# Side-chain substitutions in a nanobody against a clostridial isochorismatase family protein

## The starting design

The starting design is a 113-residue nanobody (VHH) modelled against an isochorismatase family protein from Clostridia. The target sequence may represent just one domain of that protein.

Target: MKLLVIDMQKGLAIDELYDFDGFMKKVVRLINKARKNNVEVIYFQHDAGAGTGLSAGDEAFEIADRVAPKESEKVYVKTINSCFGNADFVGYLKRSGEKELMIVGLQTDFCIDATIKSAFEKGYKVFVPSGANTTFDNPLLSADKACKYFSEWIWQGSFADCVSFAAALKLLEHN

Starting nanobody: DVQLVESGGGLVQPGGSLRLSCAASESHIILGEMAWYRQGPGEQRELVAVINWLGNLFYADSVKGRFTISRDNAKNMVYLLMSNLRPEDTAVYYCNRFNRKPWGQGTQVTVSS

Folding the sequences together gives this model.
Amino acid sequence: MKLLVIDMQKGLAIDELYDFDGFMKKVVRLINKARKNNVEVIYFQHDAGAGTGLSAGDEAFEIADRVAPKESEKVYVKTINSCFGNADFVGYLKRSGEKELMIVGLQTDFCIDATIKSAFEKGYKVFVPSGANTTFDNPLLSADKACKYFSEWIWQGSFADCVSFAAALKLLEHN
Amino acid sequence: DVQLVESGGGLVQPGGSLRLSCAASESHIILGEMAWYRQGPGEQRELVAVINWLGNLFYADSVKGRFTISRDNAKNMVYLLMSNLRPEDTAVYYCNRFNRKPWGQGTQVTVSS
């Protein structure tokens, strides 16, 4: 199994996110559990393009200190919503022979959703821990309802195994 | 704190066009969800348009096909291009981060013959 930590960047991992404190604590605990059990942790940064404020060289682009990667841990940059848009990641994952992914990070309705669906279509088994992805409110849907809609109505049974947080920790122990 | 300054309002005839501007004091401000709101005489403030950091767009039904929200990140600007203006578009227009306070002074748009 590999743990994918998506877009946990200083400009996005902010207190306006639904259940920010609970979300951050859960992501930190999953990262620590993965490391203890030799589950590889892979990070992604979204680069929205030069001049956007969320691009290489901007402070907002940097991964949040609370979830900072170790020097030995891979960090990929992506320019589209799906992590599978990074050809180096796709090649690495294929060469590794790994078939199971656990996906955490930001945002539920954008890069998380795109990555889950891409992973499923490429034949990976996807696990999504409860409360380990979140988003902002939008004009059509509050963030809490968006998180429930994607996990309970869209992903579960069709694209991913949406597991309890406790079950996610156990999955990381048995790898 | 983030400062946002609206400008570009004025008097225009029905069927006319205006471009509203929203200047942000710092570049990282416009990374989030940016919105235009309006408040007509004796009316509640209503959402007009939203743009997020990925460029996804939302428009109120009353303005769809007539108004365009856009962002120029290099200039720290958000715009609202208003075309085919109607008397019902008469309002004070406000720019802000989506679902955030406080409000600025806004810019007055008056559509009258």
């Amino acid at each position: 199994m590999k743990l994918l930590v998506i877009d946990m960047q200083k400009g996005l991992a902010i207190d306006e996110l639904y259940d920010f404190d609970g979300f951050m604590k859960k992501v930190v605990r999953l990262i620590n559990k993965a490391r203890k059990n030799n589950v590889e942790v892979i990070y992604f940064q979204h680069d929205a393009g030069a001049g956007t404020g969320l691009s290489a060289g901007d402070e907002a682009f940097e991964i949040a200190d609370r979830v900072a990667p170790k020097e030995s841990e891979k960090v990929y940059v992506k320019t589209i919503n799906s992590c599978f848009g990074n050809a180096d990641f796709v090649g690495y994952l294929k060469r590794s022979g790994e078939k199971e992914l656990m996906i955490v990070g930001l945002q539920t309705d954008f890069c998380i959703d795109a990555t889950i669906k891409s992973a499923f279509e490429k034949g990976y088994k996807v696990f999504v821990p409860s409360g380990a992805n979140t988003t902002f409110d939008n004009p059509l849907l509050s963030a809490d309802k968006a998180c429930k809609y994607f996990s309970e109505w869209i992903w579960q049974g069709s694209f991913a195994d949406c597991v309890s947080f406790a079950a996610a920790l156990k999955l990381l122990e048995h790898n | 704190d983030v400062q946002l300054v609206e400008s570009g309002g004025g008097l225009v005839q029905p069927g006319g066009s205006l471009r509203l501007s929203c200047a942000a004091s710092e570049s990282h401000i416009i990374l989030g969800e940016m919105a235009w709101y309006r408040q007509g005489p004796g009316e509640q403030r209503e959402l007009v348009a939203v743009i997020n950091w990925l460029g996804n767009l939302f428009y109120a039904d009353s303005v769809k096909g007539r108004f365009t929200i856009s962002r120029d990140n290099a200039k720290n600007m958000v715009y609202l291009l208003m075309s085919n203006l109607r008397p019902e578009d008469t309002a004070v227009y406000y720019c802000n981060r989506f679902n955030r306070k406080p409000w600025g002074q806004g810019t007055q748009v008056t559509v009258s013959s």

Residues are numbered sequentially along each chain, without an antibody numbering scheme. All structures and binding effects described here are computed predictions, not measurements.

The nanobody sits on a surface made mostly of loops. In CDR2, W53 lies against target L12, H46 and L54 and hydrogen-bonds to target Q107, while binder L54 and N56 meet target F110. Binder L47, V50 and F58 gather around target P139, with F58 also reaching L140. In CDR3, F98 covers target D137, N138 and P139, and R97 and R100 form salt bridges with target E16. Binder L31 in CDR1 and N73 in the framework touch target G53 and T52, respectively.

Each trial makes one or more substitutions in the binder and is compared with the parent, the best design up to that point.

## Trial 1: F98G

In the F98G variant, the binder's predicted hold on the target is far weaker. Glycine removes the CDR3 ring that covers target D137, N138 and P139, and the variant cannot be placed reliably on the target. Lost buried surface and a floppier loop are both plausible causes. The parent keeps F98.

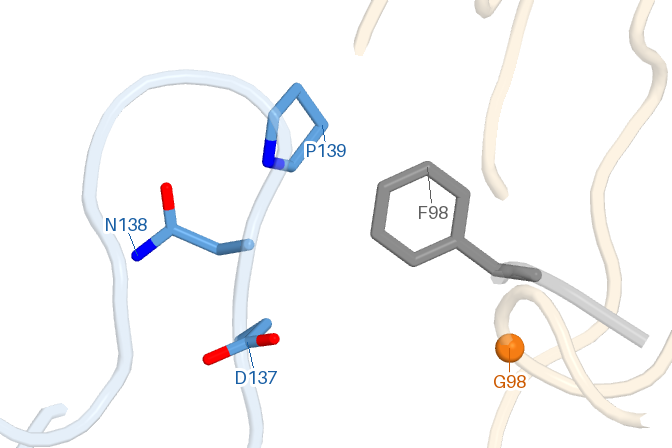
F98G beside target D137, N138 and P139, with the old side chain in gray, the new in orange and target residues in blue. Only one of the repeated predictions is pictured each time, with dashes for its possible hydrogen bonds; the text follows the consensus of the predictions, so the two can differ.

## Trial 2: L54F and N99D

With L54F and N99D, the complex is expected to be less stable. In CDR2, F54 meets target H46 and F110 as leucine does. In CDR3, however, D99 puts a negative charge near target D137, which asparagine only grazes. Binder W53 gains contact with target G53 but loses its hydrogen bond to Q107, and binder N56 leaves target F110. Repulsion or crowding could be responsible, and neither substitution is kept.

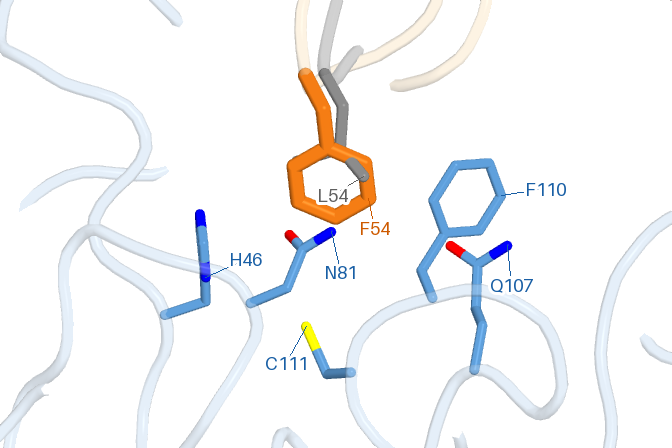
L54F with target H46, N81, Q107, F110 and C111.

## Trial 3: L31Y and V50I

The computed outcome of L31Y and V50I is a loss in target engagement. The larger Y31 trades target G53 for G11 and A60, while I50 stays against target P139. Binder N73 gains a hydrogen bond to the backbone of target G51, but binder N56 and F58 lose target F110 and L140, respectively. The added bulk may unsettle neighboring contacts. The parent stands.

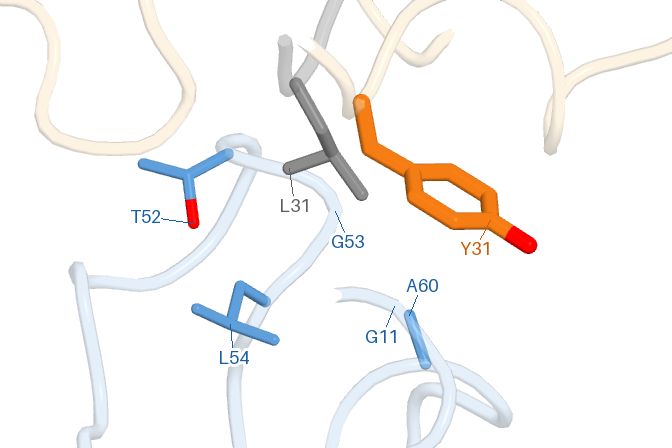
L31Y with target G11, T52, G53, L54 and A60.

## Trial 4: L54D

For the binder carrying L54D, association is predicted to be disfavored relative to the parent. Leucine rests against target H46 and F110, whereas aspartate only brushes these residues and N81. A short, charged side chain probably covers the rings poorly and is costly to remove from water. Leucine stays.

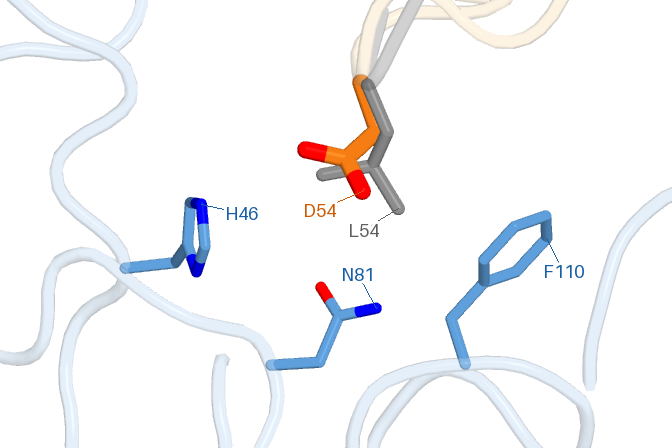
L54D with target H46, N81 and F110.

## Trial 5: F58Y and R100Q

Together, F58Y and R100Q are predicted to be roughly neutral for binding. Y58 keeps target P139 but loses L140, and Q100 still lies against target E16 without forming a salt bridge. Binder N56 also loses target F110. These contacts seem dispensable here, although opposing effects could cancel. The parent is retained.

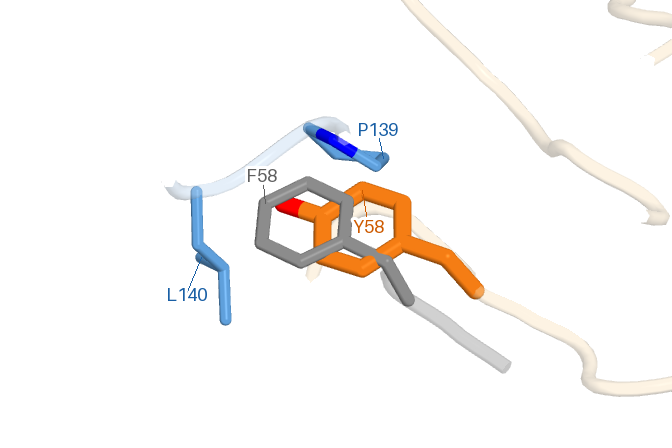
F58Y with target P139 and L140.

## Trial 6: G32V

The G32V variant is predicted to bind better. Glycine at this CDR1 position makes no lasting target contact, while valine reaches target F136. The gain probably comes from placing a compact nonpolar group against an aromatic ring, and valine may also stiffen the loop. This variant becomes the parent.

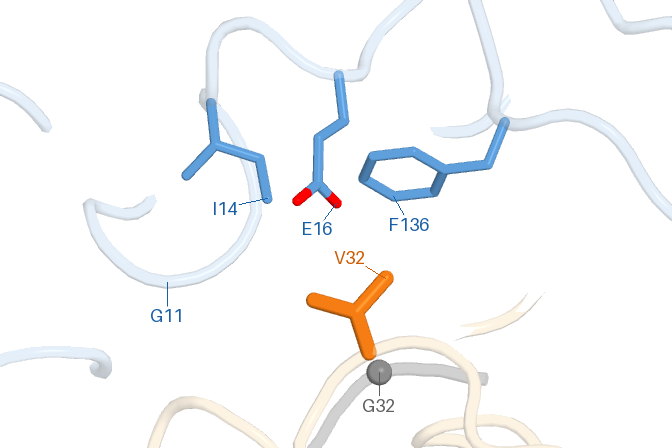
G32V with target G11, I14, E16 and F136.

## Trial 7: V50I

In the V50I variant, the modelled hold on the target is weaker. Isoleucine touches target P139 just as valine does, but binder L47 loses P139 and binder F58 loses target L140, the latter echoing trial 3. One extra carbon appears to crowd a cluster that already fits. Valine stays.

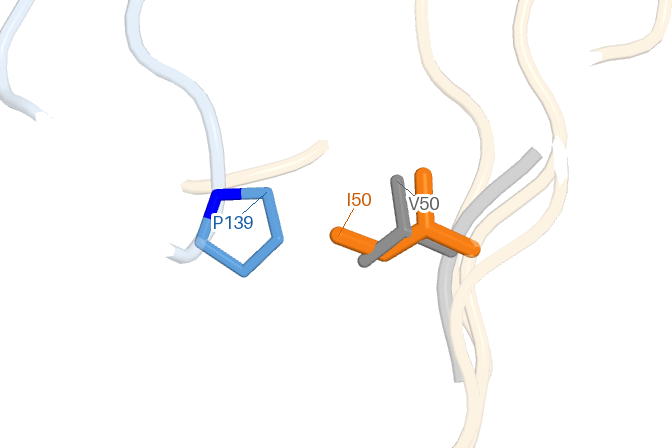
V50I with target P139.

## Trial 8: I29V and I30F

Once the binder acquires I29V and I30F, the complex is predicted to be more stable. Neither CDR1 isoleucine touches the target consistently, and V29 does not either. F30, however, settles among target G11, L12, G53, L54 and A60, where leucines and very small residues offer a natural bed for a flat ring. Binder W53 also gains target A48.

The parent's hydrogen bonds from N73 to the target T52 backbone and from N99 to target D137 disappear. The new nonpolar contacts plausibly outweigh them, though I30F is not tested alone. Both substitutions are carried forward.

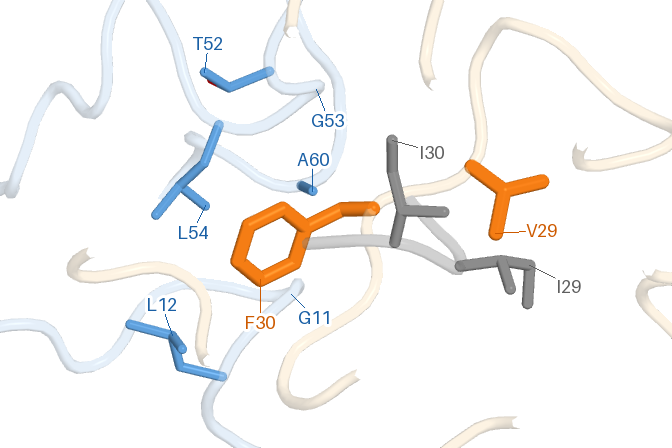
I30F and I29V, with the old binder laid onto the new pose, beside target G11, L12, T52, G53, L54 and A60.

## Trial 9: F30Q, L54F and F58Y

The predicted outcome of F30Q, L54F and F58Y is a large loss in engagement. Q30 holds none of the phenylalanine's contacts. F54 adds target H46 and C111 to its contact with F110, and Y58 keeps target P139 and L140. The vacated patch around target L12 is the most visible explanation, but the three effects cannot be separated. The parent stands.

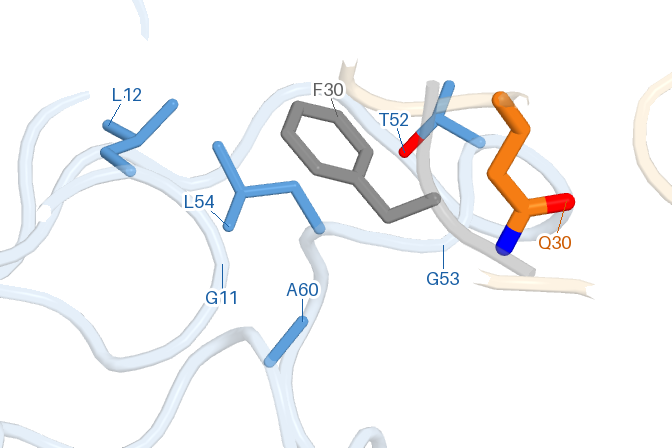
F30Q with target G11, L12, T52, G53, L54 and A60.

## Trial 10: L54Q and F58V

For the binder carrying L54Q and F58V, modelled association is strongly disfavored. Q54 keeps target F110 and adds a hydrogen bond to N81, V58 still touches target P139 and L140, and binder F30 loses target L12. These modest changes do not readily explain so large a drop, although valine offers less surface than a ring and glutamine is costlier to bury than leucine. Neither is adopted.

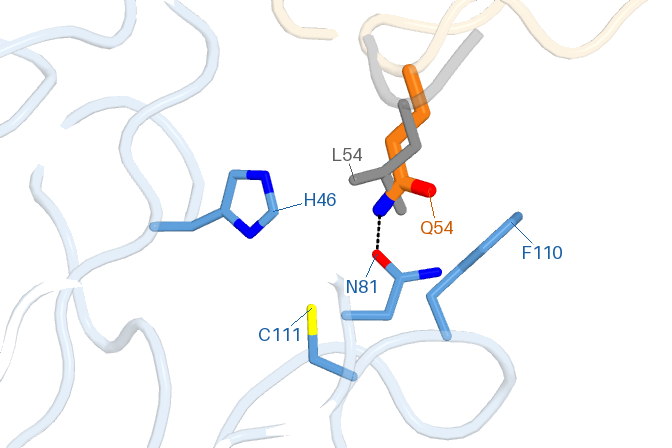
L54Q with target H46, N81, F110 and C111.

## Trial 11: L54F, F58H and F98R

The combination of L54F, F58H and F98R is predicted to be highly detrimental to binding. F54 reaches target N81 and C111 as well as F110, while H58 keeps target P139 but loses L140. R98 leaves target D137 through P139 for F136 and a salt bridge with E16, and binder F30 loses target L12. The new ion pair apparently cannot make up for the disturbed nonpolar contacts. The parent is retained.

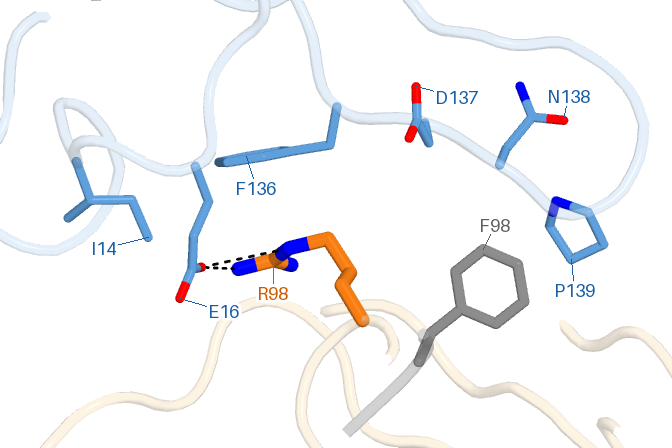
F98R with target I14, E16, F136, D137, N138 and P139.

## Trial 12: F30E, E33D and F98S

The variant with F30E, E33D and F98S is expected to bind far worse. E30 brings a negative charge close to target D15 and E16, D33 gives up glutamate's light contact with target F136 through N138, and S98 has no lasting partner. The binder shifts, separating its V32 from target F136 and its N56 from target F110, while its N73 regains the hydrogen bond to the target T52 backbone. Losing two rings and adding repulsion probably contribute together. The parent stands.

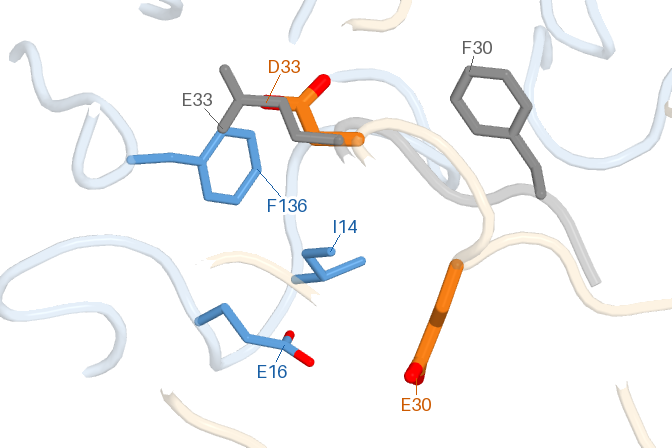
F30E and E33D, with the old binder laid onto the new pose, beside target I14, E16 and F136.

## Trial 13: F30S, V50I and L54V

With F30S, V50I and L54V, the predicted hold on the target is much weaker. S30 only skims target T52 and G53, and V54 scarcely reaches target F110. I50 stays on target P139, but as in trial 7, binder L47 loses P139 and binder F58 loses target L140. Hydrogen bonds return from binder N73 to the target T52 backbone and from binder N99 to target D137, yet they seem a poor exchange for nonpolar contact. Nothing is carried forward.

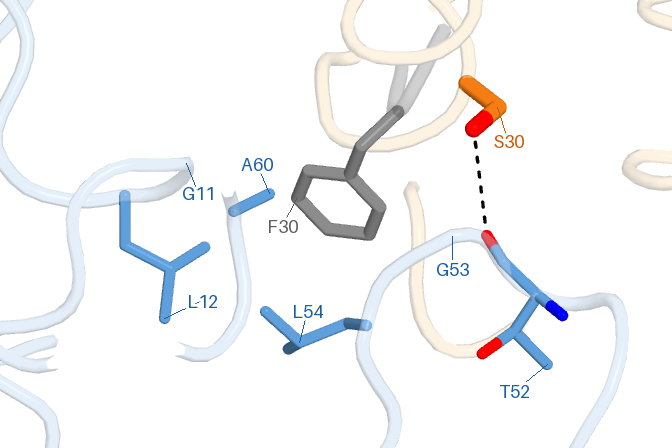
F30S with target G11, L12, T52, G53, L54 and A60.

## Trial 14: W53I and R100K

With W53I and R100K, the complex is computed to be less stable. I53 keeps target L54 but loses L12, H46 and A48, and it cannot make tryptophan's side-chain hydrogen bond to Q107. K100 touches target E16 without a salt bridge. Binder F30 moves off target L12, G53 and L54 toward K10 and E59, and binder V32 gains target I14. This suggests that W53 helps seat F30. The parent is retained.

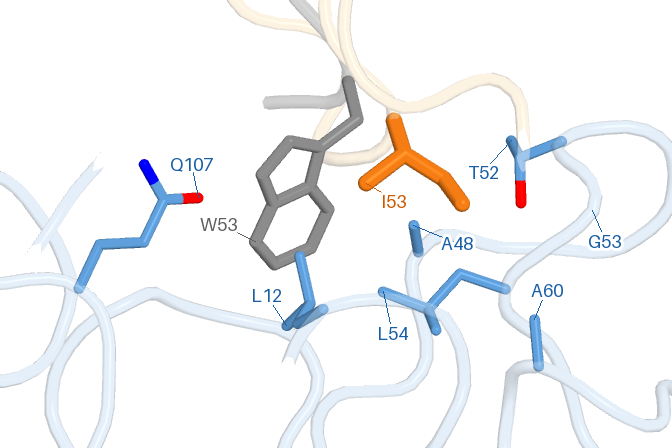
W53I with target L12, A48, T52, G53, L54, A60 and Q107.

## Trial 15: R100K

The predicted outcome of R100K alone is essentially no change in engagement. Like arginine, lysine lies against target E16 and forms a salt bridge with it. Since the parent is the same as in trial 14, this points to W53I as the main cause of that loss. The parent keeps R100.

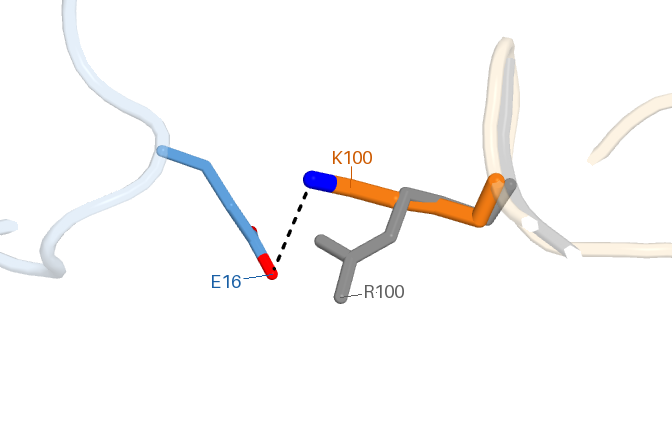
R100K with target E16.

## Trial 16: V29A, M34V and R100K

For the binder carrying V29A, M34V and R100K, association is predicted to be favored over the parent. A29 grazes target T52, which valine does not reach, and position 34 in CDR1 makes no steady target contact before or after. K100 keeps the salt bridge to target E16, while binder R97 loses its own. Binder F98 moves from target D137 and N138 toward I14, E16 and F136, a more nonpolar setting.

Because R100K alone appears neutral, the smaller CDR1 side chains may help by letting the loops resettle, but neither is isolated. All three substitutions are kept.

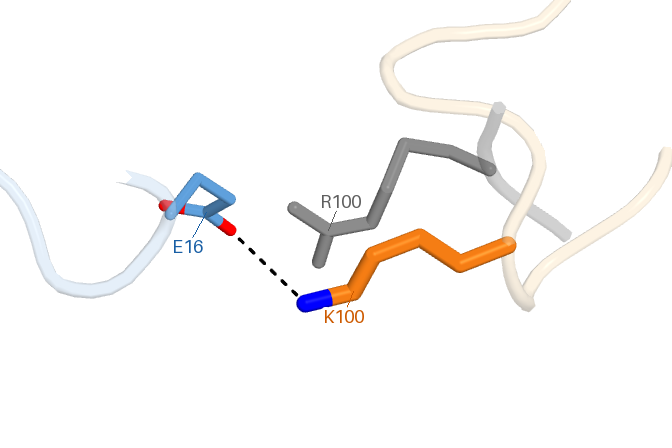
R100K, from the variant also carrying V29A and M34V, with target E16.

## The best design

The variant from trial 16 is the best overall. It differs from the start by I29A, I30F, G32V, M34V and R100K, and it is predicted to bind far better, with a confidently modelled interface.

Final nanobody: DVQLVESGGGLVQPGGSLRLSCAASESHAFLVEVAWYRQGPGEQRELVAVINWLGNLFYADSVKGRFTISRDNAKNMVYLLMSNLRPEDTAVYYCNRFNKKPWGQGTQVTVSS

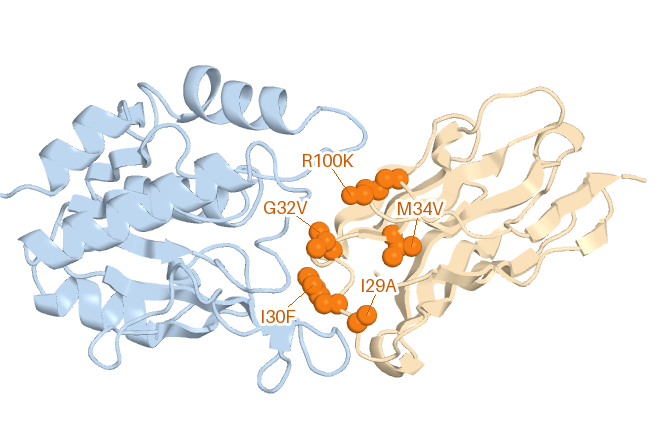
The whole final complex, with the target in pale blue, the binder in pale orange and side chains that differ from the start as orange spheres.

## What this target wants from a binder

The predictions favor aromatic side chains at three binder positions. F30 occupies the patch formed by target G11, L12, G53, L54 and A60. W53 shares the two leucines, reaches target H46 and A48, and hydrogen-bonds to Q107. F98 lies against target I14, E16 and F136. Every variant replacing one of these rings is predicted to bind worse, though only F98 is replaced on its own.

Around the rings, the predictions favor nonpolar side chains of the right size: V32 against target F136, binder L54 against target F110, and V50 between L47 and F58 at target P139. Tyrosine may be tolerated at position 58. At position 100, arginine and lysine serve about equally beside target E16, and the charge may not be essential. Smaller residues at 29 and 34 accompany a predicted gain whose cause is uncertain.

The predictions argue against isoleucine at binder position 50, aspartate at 54 and, more tentatively, acidic side chains near target D15, E16 or D137. They also discourage giving up well-fitted nonpolar contact for an extra hydrogen bond or salt bridge.